Mutating a minibinder against a DUF3572 domain-containing protein

Target, DUF3572 domain-containing protein: MRQDEAEVIGVQALGWIAAKDDLLDVFMGSSGVGLDMMRENAQDPEFLASVLDFLCLDDAWVTEFCESHDLPTDRPMRARQALPGGQQVHWT

Starting minibinder: PDPDEVIDFLFALLDILIEILRRMFDDEDDEEIEELMREVIEWHRRRRRGRGDRRYLRRDAYKIFEELARAVAERQD

Modelled complex:
């Protein structure tokens, strides 16, 4: 997967999180950034990698996101691997 | 966060997604992707001007993300 393709997945994940009030609050609390910073960093591959890391914390979130976007459920993890720091496999 | 700020953020993400897609297809002549991007931009403009119910604006923005994602996935085969 190319990094550009992974960035698209990352932006989609960010939008999905932002559409869910409870999840958006959890993301902002854990990352320490607000909507203005998210807007500024939304094209930054390192920031998008952190968005996918957050999404992948919960299998139900990954499943719901992928169903909403008609994606294979392994797509967010594969996109994460194409972004900066993507070869950390500590949790598997 | 304020619901209006979230809606504005989603519209900003659509602009960013369009810019990423333009970079991805800069070397390709893909009329179908260009037409889809044009429809999304026009829809975005109408919704930004529109008097639509704010409940539906959030859902409509999310639906546009789905359509763009599907189009990109079809092109990556």
């Amino acid at each position: 997967m190319r990094q550009d393709e992974a960035e698209v997945i990352g932006v989609q994940a960010l939008g999905w999180i932002a559409a869910k009030d409870d999840l958006l609050d959890v993301f902002m609390g854990s990352s320490g950034v607000g909507l203005d910073m998210m807007r500024e960093n939304a094209q930054d591959p390192e920031f998008l990698a952190s968005v996918l890391d957050f999404l992948c914390l919960d299998d139900a979130w990954v499943t719901e996101f992928c169903e909403s976007h008609d994606l294979p459920t392994d797509r967010p993890m594969r996109a994460r691997q194409a972004l900066p720091g993507g070869q950390q496999v500590h949790w598997t | 966060p304020d619901p209006d700020e979230v809606i504005d953020f989603l519209f900003a993400l659509l602009d960013i997604l369009i810019e990423i897609l333009r970079r991805m297809f800069d070397d390709e002549d893909d009329e179908e992707i260009e037409e889809l991007m044009r429809e999304v931009i026009e829809w975005h403009r109408r919704r930004r001007r529109g008097r639509g119910d704010r409940r539906y604006l959030r859902r409509d923005a999310y639906k546009i993300f789905e359509e763009l994602a599907r189009a990109v996935a079809e092109r990556q085969d």

All structures and outcomes here come from computational prediction, and real binding may differ.

1. I16L/Y62E left predicted binding unchanged. On binder helix 1, L16 kept isoleucine's contacts with target A42 and Q43 and added V11. On helix 3, E62 still met target A19 but lost the tyrosine's contact with W16. Both were either tolerated or offset each other, and the starting design remained the parent sequence.

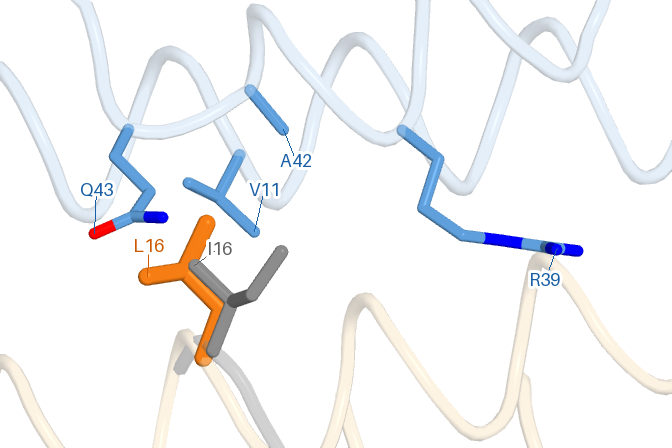
I16L near target V11, R39, A42 and Q43, with the old side chain gray, the new one orange and target residues blue. The close-ups each come from a single predicted structure, whose polar contacts are dashed; the discussion ignores those that don't recur across predictions.

2. L10Q/E66T had a neutral predicted effect. Q10, on helix 1, only grazed target G15 and A18, as leucine had, along with A19. T66, on helix 3, turned marginal contacts into a hydrogen bond to the target's S68 backbone and packing against H69, while binder F65 lost target G15. Neither mutation was kept.

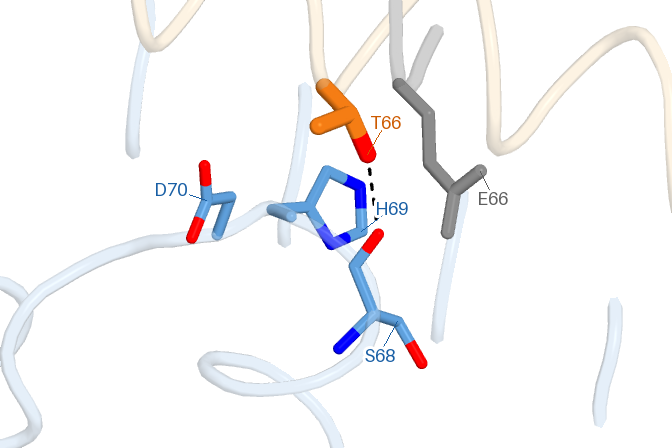
E66T beside target S68, H69 and D70.

3. With L21A/R70Q, predicted binding was again unchanged. Alanine removed a faint helix 1 contact with target V8. Glutamine gave up the helix 3 salt bridge to target D70, suggesting that this charge pair contributed little. The parent sequence stayed.

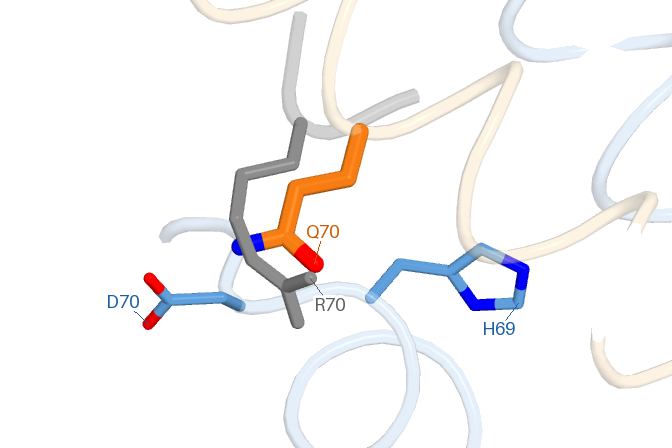
R70Q near target H69 and D70.

4. E66K/A73G brought no predicted gain or loss and was dropped. Both helix 3 residues had only brushed the target. K66 still skimmed target S68, G73 lost alanine's faint contact with L71, and binder A69 came away from target Q12. At this stage, even a charge reversal at 66 seemed tolerable.

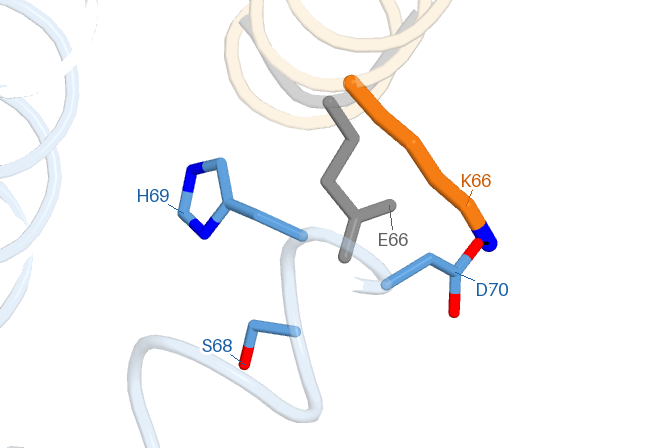
E66K beside target S68, H69 and D70.

5. L10W/A73R was predicted to boost binding greatly. W10 lay against target G15, A18 and A19, where the small helical side chains plausibly left room for a broad ring that leucine could not match. R73 reached much farther than alanine, hydrogen bonding to target Q12 and the H69 backbone and resting against L71. Binder P1 and L13 lost some packing. Either mutation or both could have supplied the gain, and the pair entered the parent sequence.

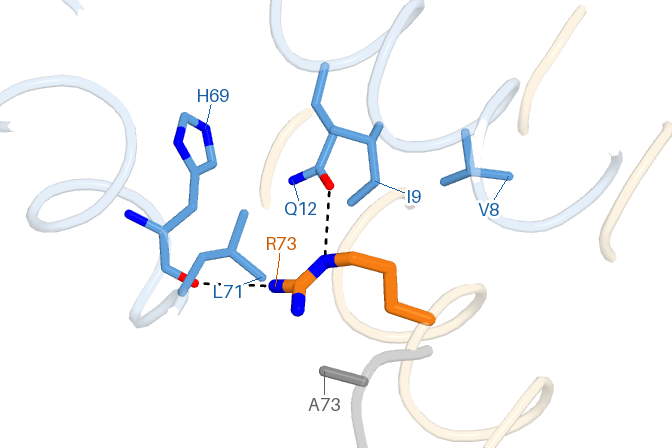
A73R among target V8, I9, Q12, H69 and L71.

6. E66Y/Q76K gave a large predicted loss. In the parent sequence, E66 now hydrogen bonded to target H69; tyrosine instead lay against H69 and D70 and hydrogen bonded to D70. K76, near the end of helix 3, added a salt bridge to glutamine's contact with target E5 but brought positive charge close to R2. Binder W10, F65 and V72 each lost a contact, so repulsion or disturbed packing may have outweighed the new bonds. The pair was discarded.

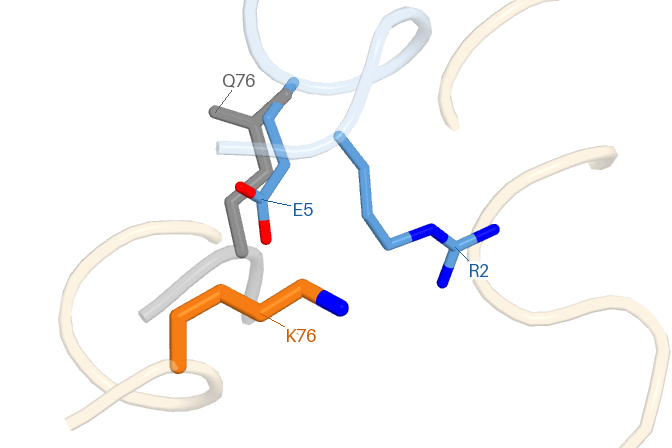
Q76K near target R2 and E5, with the old binder laid onto the new pose.

7. F9E/V72M was expected to hurt binding badly, and no reliable binding arrangement emerged. F9, on helix 1, had occupied a largely nonpolar patch of target L14, A18, L35, M38 and R39, while V72, on helix 3, had touched target V8. Burying a carboxylate in that patch would probably be costly, though the longer methionine could also have interfered. Both were dropped.

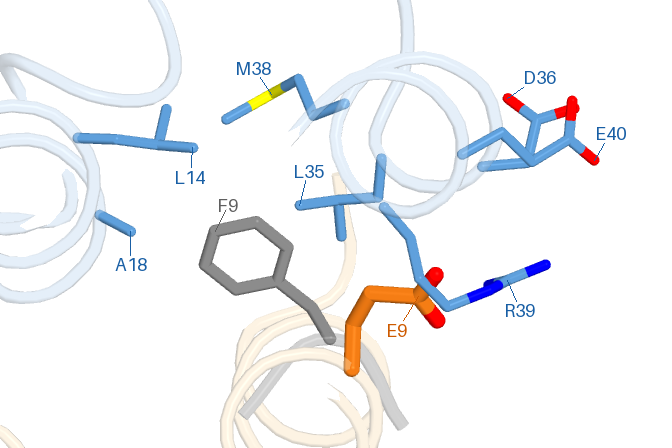
F9E laid onto the earlier design's pose, near target L14, A18, L35, M38 and R39.

8. D8E/I20R improved predicted binding. On helix 1, E8 remained as marginal to target R39 as aspartate had been. I20 had by now only grazed target V8, whereas arginine leaned against V8 and formed a salt bridge with E7. Its long stem and charged tip suited these nonpolar and acidic neighbours, a possible but untested source of the gain. Both joined the parent sequence, although binder R73 now sat near the like charge of target R75.

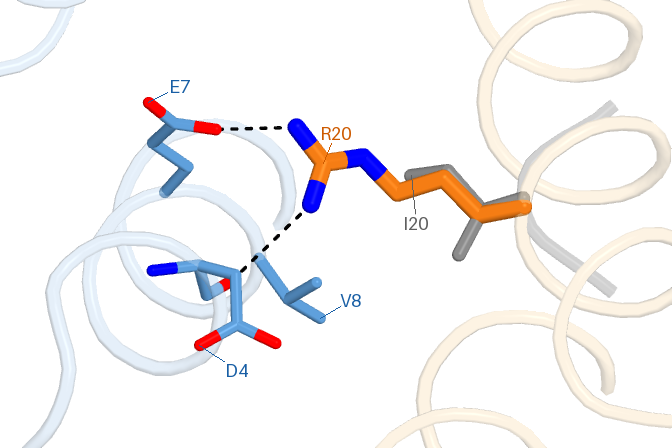
I20R beside target D4, E7 and V8.

9. For L13I/Q76E, the predicted effect was strongly negative. I13, on helix 1, replaced several light contacts with firmer packing against target L14. E76 lost glutamine's hydrogen bond to the target's D4 backbone and its contact with E5, perhaps repelled by these acidic residues. Binder F65 also lost target V11, and E66 its bond to H69. The parent sequence was retained.

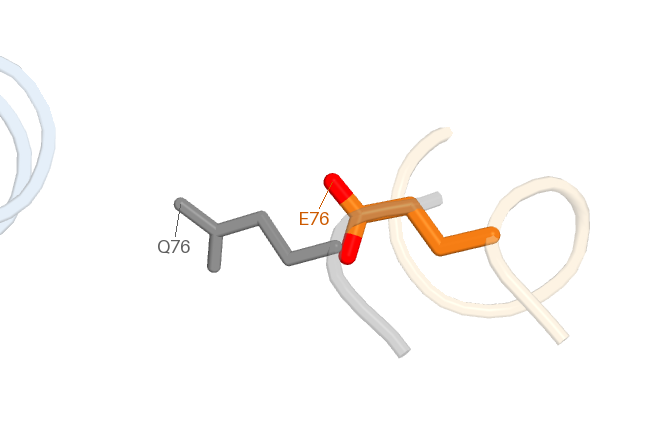
Q76E, with the old binder laid onto the new pose and no target residue close enough to draw.

10. R58S/A69N sharply reduced predicted binding and was set aside. R58, on helix 3, had formed a salt bridge with target D21 and a hydrogen bond to the A18 backbone; serine, presumably too short, made neither. N69 added hydrogen bonds to target Q12 and H69, but binder R73 and E66 lost theirs to those residues, so asparagine may merely have displaced existing partners.

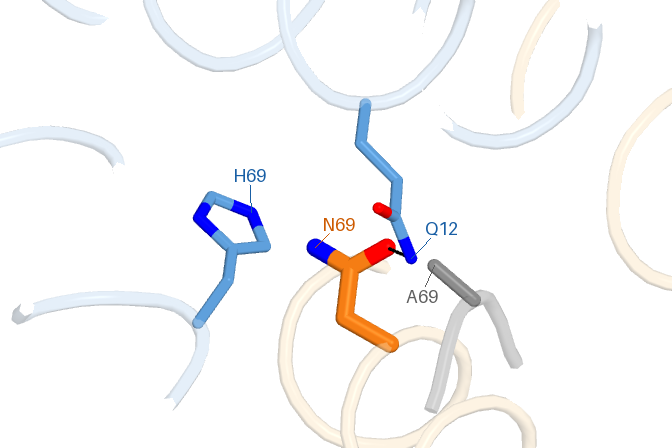
A69N beside target Q12 and H69.

11. L17V/Y62V led to a large predicted loss, with no dependable placement on the target. L17 had rested against target V11, and Y62 against W16 and A19. Valine is shorter than both and less suited to helices, which could have weakened both contact sites. Since E62 was tolerated in round 1, losing the ring alone seemed an incomplete explanation. Neither valine was kept.

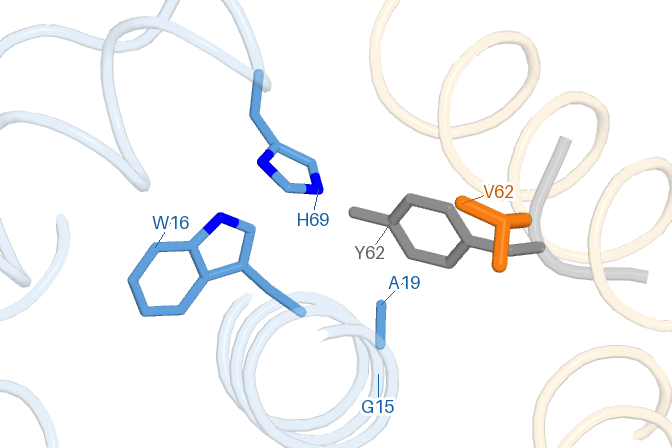
Y62V near target G15, W16, A19 and H69.

12. F9L/A69I was expected to help binding. L9 stayed nonpolar and kept target M38 and R39, while giving up L14, A18 and L35. I69 met target Q12, as alanine had, with a larger nonpolar surface. Binder L13 settled against target L14, and R73 traded its hydrogen bonds for packing against target V8 and I9. This repacking may have helped, though the contacts did not clearly explain the gain. Both mutations entered the parent sequence.

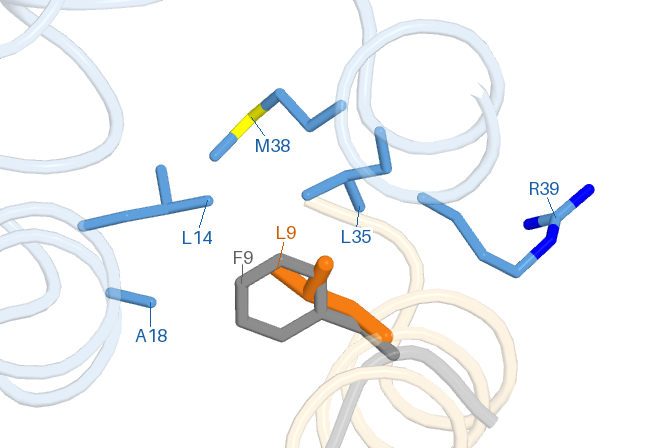
F9L among target L14, A18, L35, M38 and R39.

13. L14A/F65L was predicted to diminish binding markedly. Binder position 14 had no lasting target contact before or after, though alanine might have loosened the binder's own fold. F65 had spanned target V11, Q12 and G15, and leucine held none of them, suggesting that this surface needed the flat ring's reach. Binder W10 also lost target A18 and A19. The mutations were discarded.

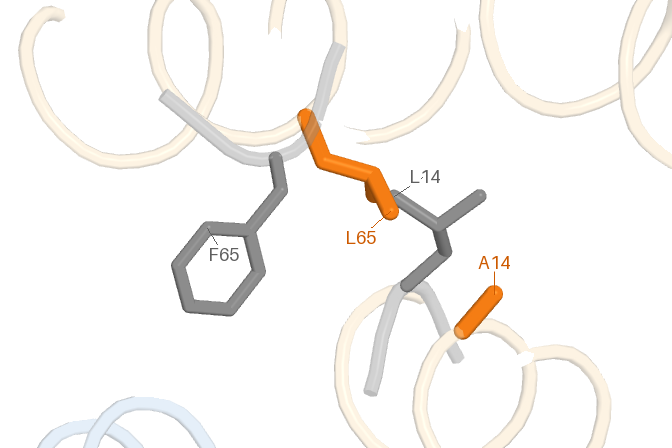
F65L and L14A, with the old binder laid onto the new pose and no target residue close enough to draw.

14. Predicted binding was greatly reduced by D29P/R58T. Position 29, in a binder loop, stayed clear of the target. Threonine, like serine earlier, lost the bonds to target D21 and the A18 backbone. Two losses with different accompanying mutations pointed to a role for the long, positive R58, although neither isolated it. The parent sequence stood.

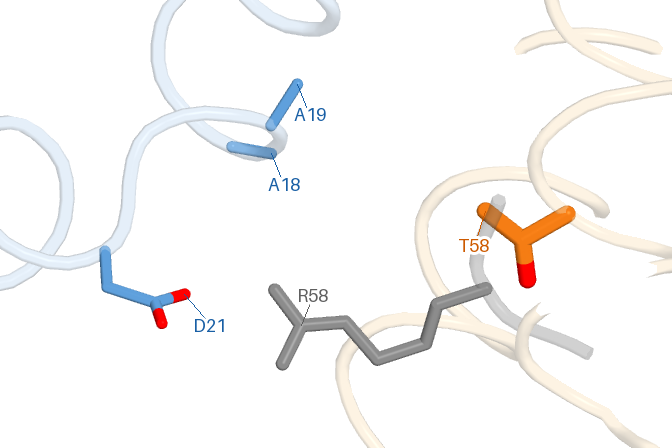
R58T near target A18, A19 and D21.

15. The predicted effect of L17M/E66N was strongly negative. M17 kept target V11 and added V8, while binder R20 and V72 both lost V8, possibly crowded out. N66 preserved the hydrogen bond to target H69, so that bond could not explain the result. Binder F65 also lost target G15. Neither mutation was carried forward.

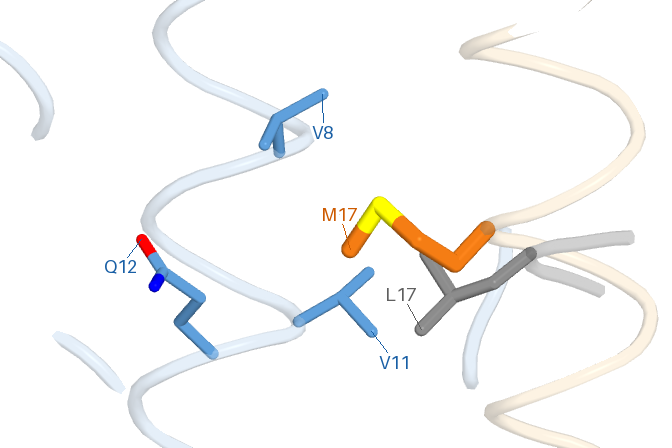
L17M beside target V8, V11 and Q12.

16. E8L/E66D produced a large predicted loss and was dropped. L8 made firmer contact with target R39 but removed a negative charge near that arginine. D66, one carbon shorter than glutamate, lost the hydrogen bond to target H69 and only skimmed it. Either could have contributed, and these modest changes did not fully account for the size of the loss.

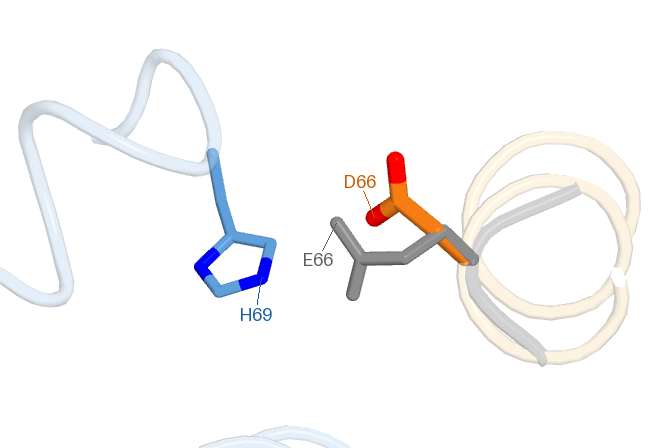
E66D near target H69.

The best design came from round 12 and carried D8E/F9L/L10W/I20R/A69I/A73R. It had a confidently modelled interface and greatly improved predicted binding over the start.

Final minibinder: PDPDEVIELWFALLDILIERLRRMFDDEDDEEIEELMREVIEWHRRRRRGRGDRRYLRRDAYKIFEELIRAVRERQD

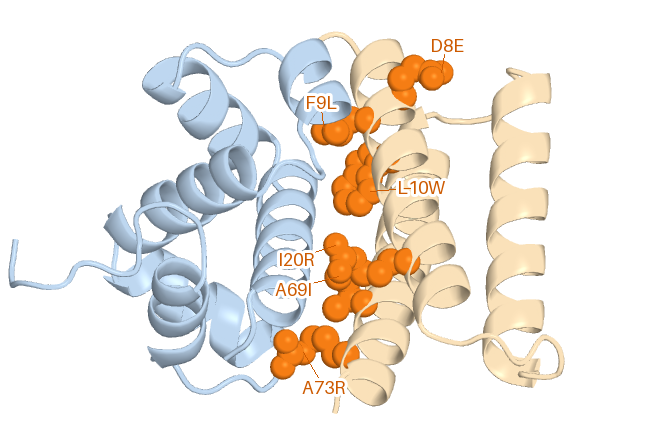
The final complex, with the target pale blue, the binder pale orange and side chains that differ from the start as orange spheres.

The predictions favored nonpolar coverage from binder helices 1 and 3, though mutations always came in pairs and individual roles remain inferences. Broad rings, W10 and F65, suited the surface around target G15. Position 9 favored a nonpolar residue against target M38 and R39, with leucine sufficient. Binder L13, L17, I69 and V72 covered target L14, V11, Q12 and V8, respectively.

Around this core, the predictions favored arginines at binder 20 and 58, paired with target E7 and D21, and at 73, lying along target V8 and I9. Neutral Q76 suited target D4 and E5. Glutamate was the safest choice at 66, which appeared tolerant only in the starting design.

The predictions argued against charge at 9 or 76, short side chains at 58, leucine at 65, and valines at 17 and 62 together. Extra hydrogen bonds or salt bridges were no guarantee of a predicted gain, particularly when neighbouring contacts were lost.